# Mutating a nanobody against lysozyme

The target was lysozyme: MIDIEQLKADLRRDEGTRAKPYRDTVGKLTIGVGRNLDDVGLVPGEIELLLSNDTHTVVAALNQHCPWWVELPEPQGRALANMCFNLGVTRLLGFKKMLAALEARQFHTAADEALDSKWARQVKGRATRIAALYRTT

The starting nanobody, numbered sequentially along its chain: QVKLEESGGGLVQAGGSLRLSCAASGSLSRLFYVGWFRQAPGKEREFVADIFSDDDSTYYADSVKGRFTIYRDNYKNTVYLQMNSLKPEDTAVYYCNALDKSSFKSYWGQGTQVTVSS

Co-folded model of the target and the binder:
């Protein structure tokens, strides 16, 4: 039976550890410790881990930048988190009228402001679904 | 319903340490996260730190990174905030906050005063 921890150490040394994608010597998109994204990709457990990490990041960013969001009703909180996930917190904070409306619980106004945006024109159906969540009674 | 009870606040000199506790009335596994917010007089409530129940991932406000550590004890259903290298600017009421997975409701403790003297 092989020493798994020694194998991992050898692989980290021989493959390197890369947080950003790169092309290997034959042009395959690669990340981490030699993970071939083109041919192997991610398995379901890895996908769920990434989604969990990214969801935590969104919640922490909203706690930090929009602390009033913790008191929103569930549909509106979920819509805001969805937007933050898609845009990132920096671009989300540019939605000043929408965010002011959410804080004031003017949810129909918030939906209108979300739809009145370049983002809404780019993501189309997603913006419609998010606006519907903002309007949920 | 989740009840949160903070303790461990007090008066401490600058450079000192305190550990805050947030005891939950039930299992921490029912909560999506537990975190700390603080509010100084005349200021808005601000995020300090949180810890997520599924993987212990932690996030910190920039103003406390490297000085504060959040961690949990599932046996005691308690989340701790270790506060080191305290500054007068850390003076505030510290509130525990949690999100319940099943009800999707946010819960708050009643707060504990931390006063850092120069």
């Amino acid at each position: 039976m092989i020493d798994i921890e020694q194998l991992k150490a050898d692989l980290r040394r021989d493959e390197g550890t890369r947080a950003k994608p790169y092309r290997d010597t034959v042009g395959k998109l690669t990340i981490g410790v030699g993970r071939n994204l083109d041919d192997v990709g991610l398995v379901p457990g890895e996908i769920e881990l990434l989604l969990s990490n990214d969801t935590h990041t969104v919640v922490a960013a909203l706690n930090q930048h929009c602390p009033w969001w913790v008191e929103l009703p569930e549909p509106q909180g979920r819509a805001l988190a969805n937007m933050c996930f898609n845009l990132g917190v920096t671009r989300l904070l540019g939605f000043k009228k929408m965010l002011a409306a959410l804080e004031a619980r003017q949810f129909h106004t918030a939906a209108d402001e979300a739809l009145d945006s370049k983002w809404a024109r780019q993501v189309k159906g997603r913006a419609t679904r998010i606006a519907a969540l903002y309007r949920t009674t | 319903q989740v009840k949160l009870e903070e303790s461990g606040g007090g008066l401490v000199q600058a450079g000192g340490s305190l550990r805050l506790s947030c005891a939950a009335s039930g299992s921490l596994s029912r909560l999506f996260y537990v975190g700390w917010f603080r509010q100084a007089p005349g200021k808005e409530r601000e995020f300090v730190a949180d810890i997520f129940s599924d993987d212990d991932s932690t996030y910190y406000a920039d103003s406390v990174k490297g000085r504060f550590t959040i961690y949990r004890d599932n046996y005691k259903n308690t989340v701790y905030l270790q506060m080191n290298s305290l500054k007068p600017e850390d003076t505030a009421v510290y509130y525990c906050n949690a999100l319940d997975k099943s009800s999707f409701k946010s819960y708050w403790g009643q707060g504990t005063q931390v006063t850092v003297s120069s």

All structures and outcomes here are model-based predictions, and none has been tested experimentally.

Trial 1. F52W+S57T changed the binder's CDR2, where F52 packed against lysozyme's H56 and V59, and S57 hydrogen-bonded to that same histidine. The variant was predicted to perform far worse than the parent (the best design so far, here the starting one). No reliable pose emerged. Both replacements are bulkier and may have crowded the target helix. Only an improvement replaced the parent, so this pair was dropped.

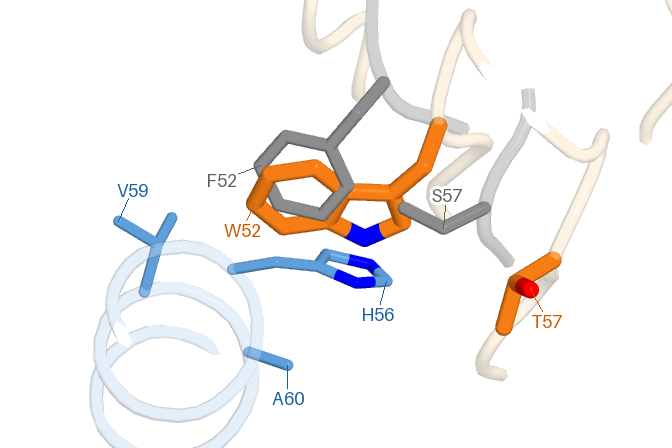
F52W+S57T beside lysozyme's H56, V59 and A60, with old side chains gray, new ones orange and target residues blue. In every panel, a dashed line is a polar contact in that particular model; the description keeps to bonds found in a majority of the models.

Trial 2. Y33T+F104D replaced two binder rings: Y33 in CDR1 rested on the target's V59, and F104 in CDR3 on its E74. The modelled interface was plausibly less stable, and its geometry uncertain. Threonine offers less surface to a valine, and aspartate could repel a glutamate, so either mutation might have been responsible.

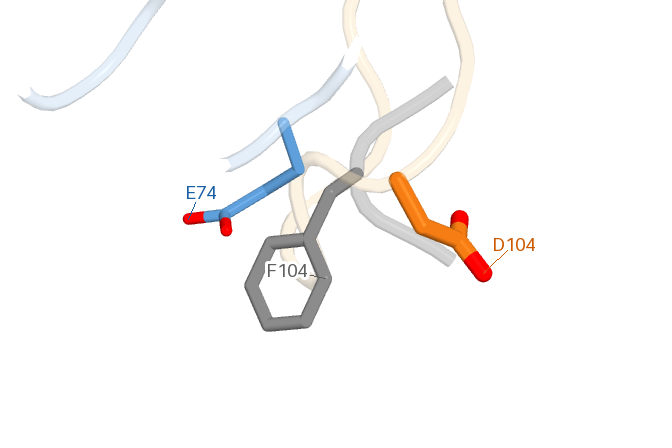
F104D beside lysozyme's E74.

Trial 3. F32N+Y33F altered neighbours in CDR1 that lay against lysozyme's H56 and V59, respectively. Predicted binding went down, and the variant could not be placed with confidence. Y33F removes only a hydroxyl, whereas F32N removes a whole ring, making it the likelier, though unproven, cause.

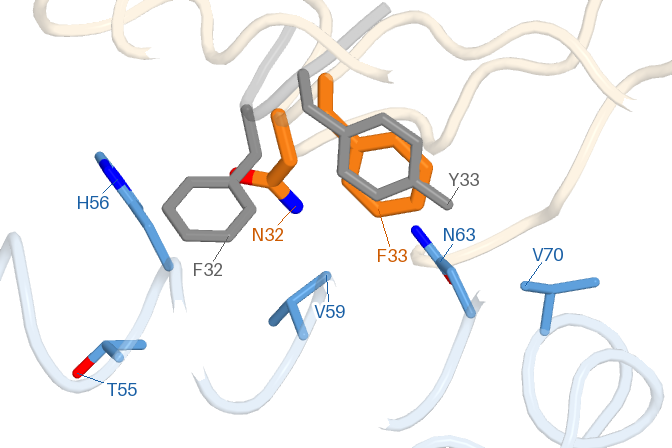
F32N+Y33F among lysozyme's T55, H56, V59, N63 and V70.

Trial 4. F52Y+D54N modified the binder ring covering the target's H56 and V59, and the aspartate that hydrogen-bonded to the target's S52 and H56. Against the parent, the variant lost on predicted affinity. With no dependable pose, the reason was open: the added hydroxyl may have lacked room, or the neutral amide may have accepted hydrogen bonds less well than the carboxylate.

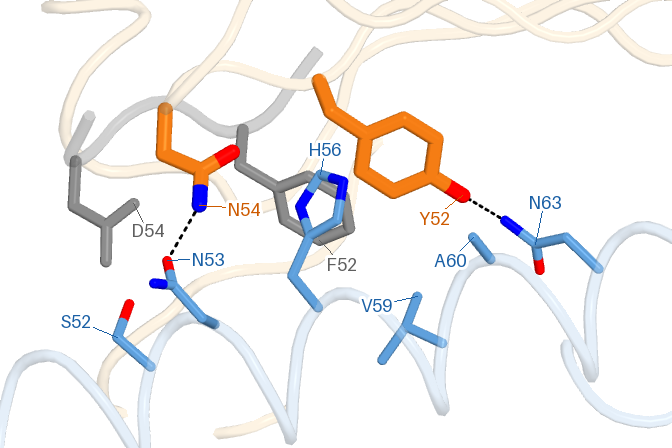
F52Y+D54N near lysozyme's S52, N53, H56, V59, A60 and N63.

Trial 5. S57R+Y59W enlarged two CDR2 residues. S57 hydrogen-bonded to lysozyme's H56, while Y59 lay across the target's H56, T57 and A60 and hydrogen-bonded to T57. Introduced into the parent, the pair produced a large loss in computed binding. The complex was poorly defined, perhaps because two bigger side chains could not fit so near the helix.

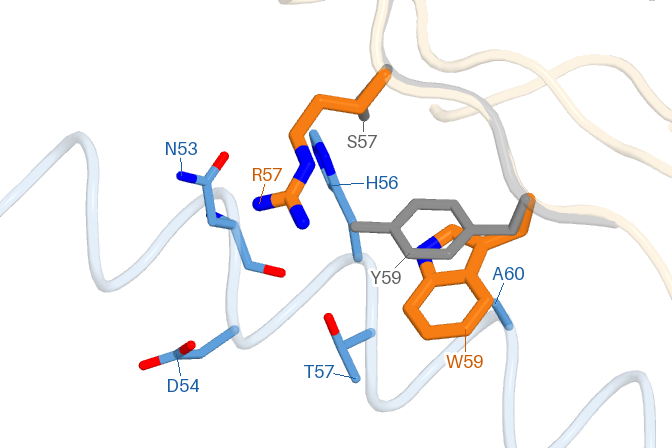
S57R+Y59W laid onto the parent's pose, by lysozyme's N53, D54, H56, T57 and A60.

Trial 6. F52Y+S57L returned to the binder ring on the target's H56 and V59, and the serine bonded to H56. This form was expected to perform worse than the parent, and it yielded no convincing pose. Leucine's side chain cannot supply serine's hydrogen bond, though F52Y, now in a second losing pair, was also suspect.

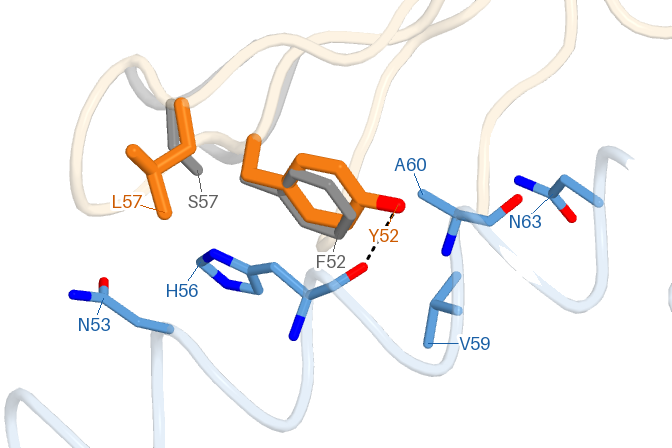
F52Y+S57L near lysozyme's N53, H56, V59, A60 and N63.

Trial 7. D55N+S57H+F104I involved binder D55, which only grazed lysozyme's S52, N53 and H56, along with S57 and F104, partners of the target's H56 and E74. The interface was predicted to be less stable, and its arrangement was unresolved. Every replacement of S57 had been larger and had lost, suggesting limited space, but none was tested alone.

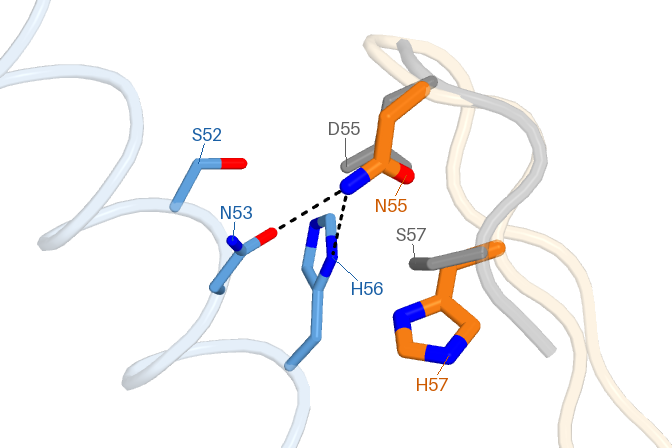
D55N+S57H beside lysozyme's S52, N53 and H56.

Trial 8. D55E+F104K lengthened the binder's peripheral aspartate and put lysine where a ring had leaned on the target's E74. Computed binding fell, leaving no trustworthy pose. Lysine might have been expected to pair with glutamate, but an exposed salt bridge may not repay the packing of a ring. D55E could also have contributed.

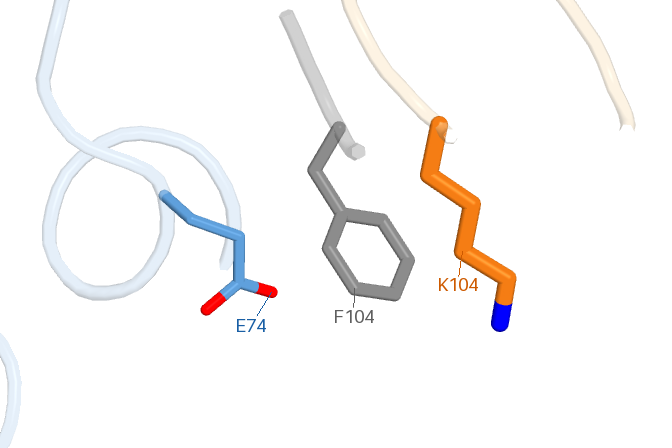
F104K laid onto the parent's pose, beside lysozyme's E74.

Trial 9. F32Y+D50P changed the CDR1 ring on lysozyme's H56 and the CDR2 aspartate that hydrogen-bonded to its N63. The variant won on predicted affinity by a wide margin and became the parent. Y32 reached the target's V59 as well as H56, while P50 made no lasting contact. The tyrosine's broader packing was a plausible source of the gain, although proline might have helped by shaping the backbone.

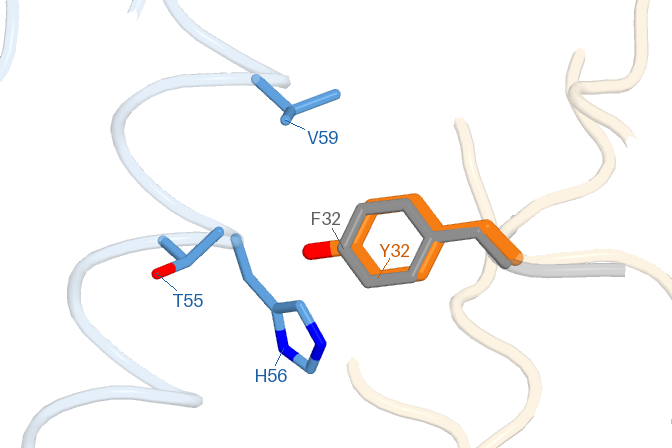
F32Y beside lysozyme's T55, H56 and V59.

Trial 10. P50D+Y59F restored aspartate in place of the non-contacting proline and removed the hydroxyl from Y59, which packed on the target's H56, T57 and A60 and bonded to T57. The pair produced a gain in modelled binding and was carried forward. D50 recovered its hydrogen bond to lysozyme's N63, and F59 kept the ring's packing without the bond to T57. Binder S106 also traded packing on the target's V70 for a hydrogen bond to its backbone. Proline was evidently dispensable, and the ring at 59 seemed to matter more than its hydroxyl.

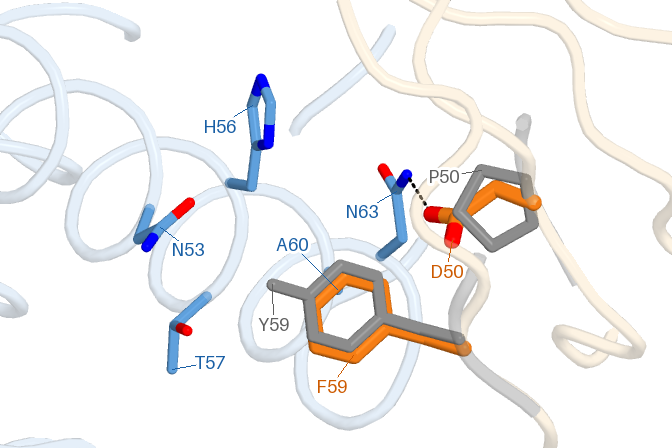
P50D+Y59F near lysozyme's N53, H56, T57, A60 and N63.

Trial 11. Y32R+F59M exchanged two binder rings for flexible chains. Y32 had covered lysozyme's H56 and V59, and F59 its H56, T57 and A60. This form was predicted to perform far worse than the parent, and no credible pose was found. Flat, rigid side chains probably suited the surface around the histidine better.

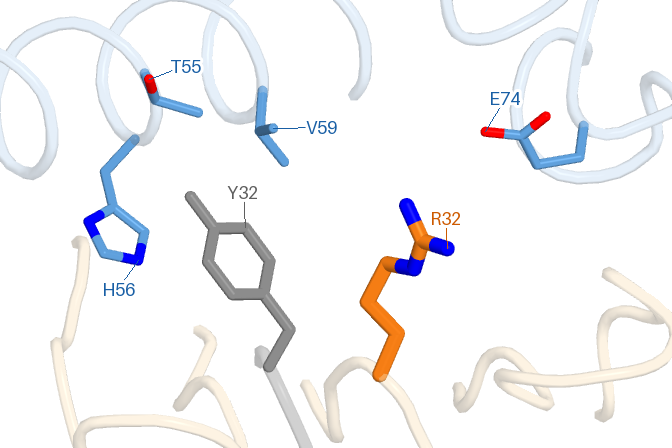
Y32R with lysozyme's T55, H56, V59 and E74.

Trial 12. Y32L+F59Y revisited the same rings flanking the target's H56. The computed interface was plausibly less stable than the parent's. L32 touched lysozyme's V59 but not H56, and Y59 packed as before without regaining the bond to T57. In CDR3, S106 lost its bond to the target's V70 backbone, while F104 gained contact with the target's W69 and G77. Those additions apparently did not offset the losses, and hydrophobicity alone seemed insufficient at 32.

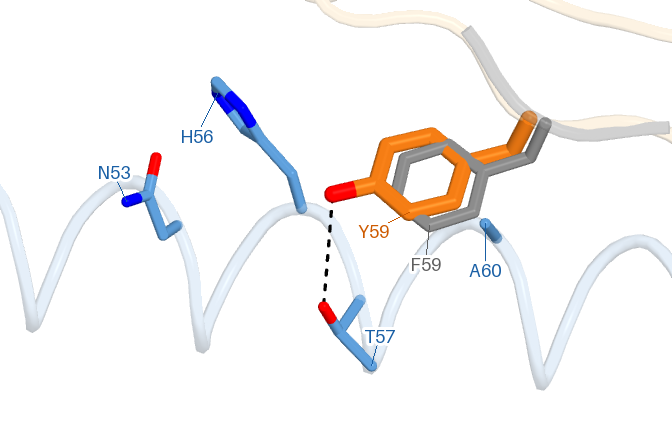
F59Y beside lysozyme's N53, H56, T57 and A60.

Trial 13. Y32G+F104Y deleted the binder side chain on lysozyme's H56 and V59 and added a hydroxyl to the ring on its E74. Predicted binding dropped sharply, with no well-defined complex. Glycine would leave that patch uncovered and loosen CDR1, which could explain the result whatever F104Y did.

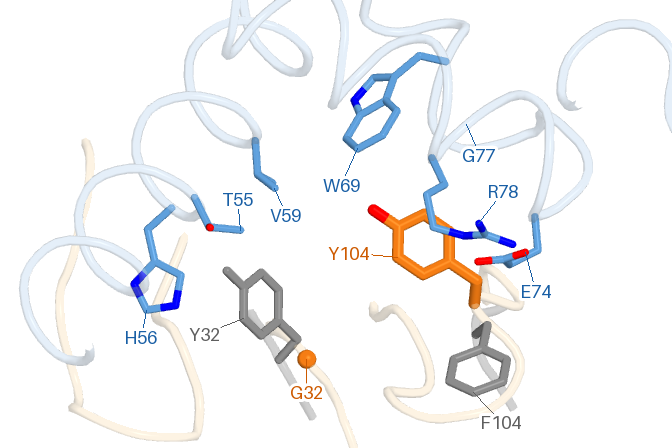
Y32G+F104Y among lysozyme's T55, H56, V59, W69, E74, G77 and R78.

Trial 14. Y33F+S53T+K105R combined a change to the ring on the target's V59 with conservative swaps at two binder positions lacking steady contacts. The variant won on predicted affinity and replaced the parent. F33 packed against lysozyme's N63 as well as V59, T53 and R105 still made no stable contact, and binder W108 lost its hydrogen bond to the target's E71. Losing the hydroxyl may have let the ring settle better, but the other swaps could have acted indirectly. Y33F's presence here strengthened the suspicion of F32N in trial 3.

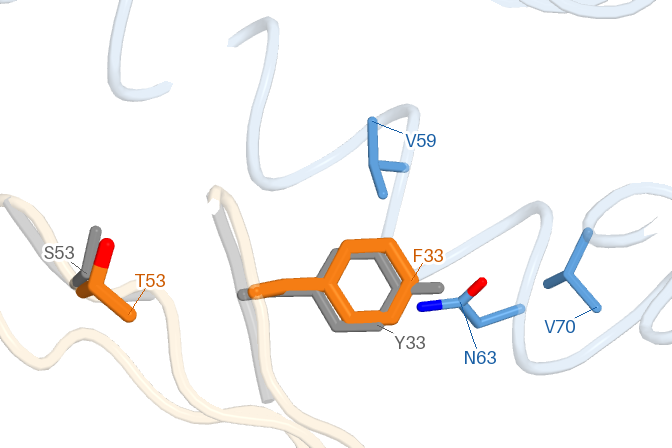
Y33F+S53T with lysozyme's V59, N63 and V70.

Trial 15. Y32V+F52T shrank two binder rings that shared the target's H56 and V59, with F52 now also touching A60. The pair produced a large loss in expected binding, and the pose became uncertain. Short, branched side chains probably could not span the same stretch of helix.

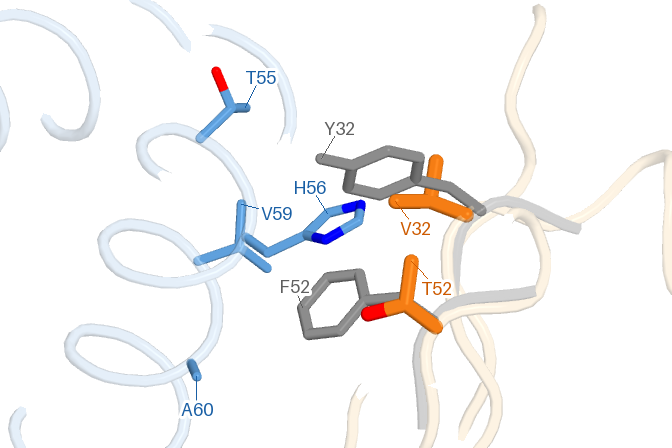
Y32V+F52T laid onto the parent's pose, by lysozyme's T55, H56, V59 and A60.

Trial 16. F33Q+D54S+S106V altered all three CDRs. F33 packed on lysozyme's V59 and N63, D54 hydrogen-bonded to its S52 and H56, and S106 both touched its V70 and bonded to that residue's backbone. The variant was predicted to perform far worse than the parent and had no reliable placement. It gave up a ring, a carboxylate and a hydroxyl together, so the cause could not be narrowed down.

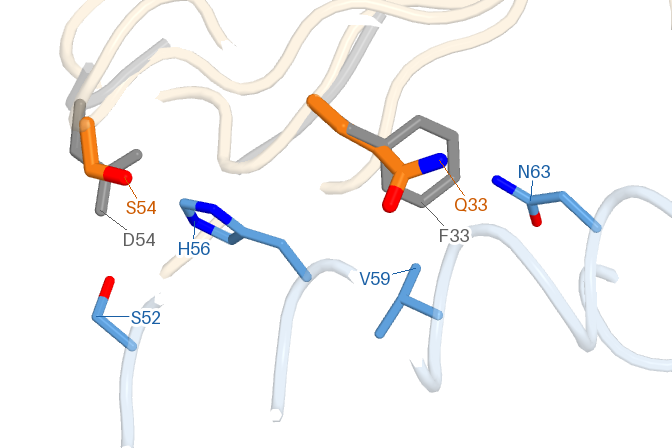
F33Q+D54S near lysozyme's S52, H56, V59 and N63.

The best design came from trial 14 and carried F32Y+Y33F+S53T+Y59F+K105R. It had a confidently modelled interface and was predicted to bind far better than the starting nanobody.

Its sequence was: QVKLEESGGGLVQAGGSLRLSCAASGSLSRLYFVGWFRQAPGKEREFVADIFTDDDSTFYADSVKGRFTIYRDNYKNTVYLQMNSLKPEDTAVYYCNALDKSSFRSYWGQGTQVTVSS

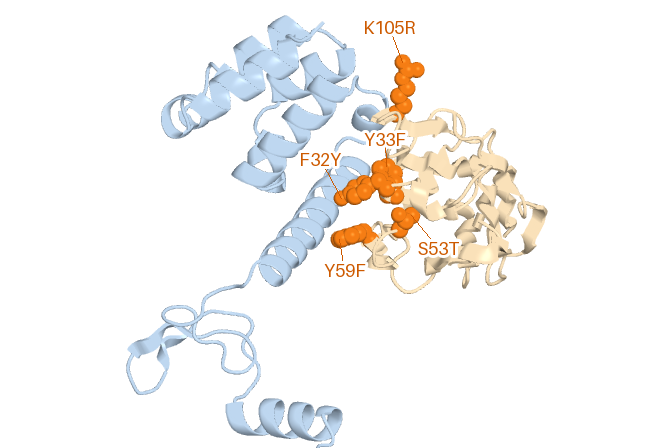
The whole final complex, with lysozyme pale blue, the binder pale orange and side chains that differ from the start as orange spheres.

The predictions favored aromatic cover over the lysozyme helix bearing H56, V59 and A60, supplied by binder Y32, F33, F52 and F59. Around those rings they favored short polar side chains: D54 for the target's S52 and H56, S57 for H56, D50 for N63, and S106 for the V70 backbone. Binder F104 lay on the target's E74, while the unmutated framework rings F37, F47 and W108 covered the stretch from the target's N63 to V70.

Because mutations always came in groups, these preferences remain inferences. The predictions argued against non-aromatic residues at binder positions 32, 33, 52 and 59, tryptophan at 52 or 59, tyrosine at 52, anything larger than serine at 57, and replacing D54 or F104, even with a charge complementary to the target.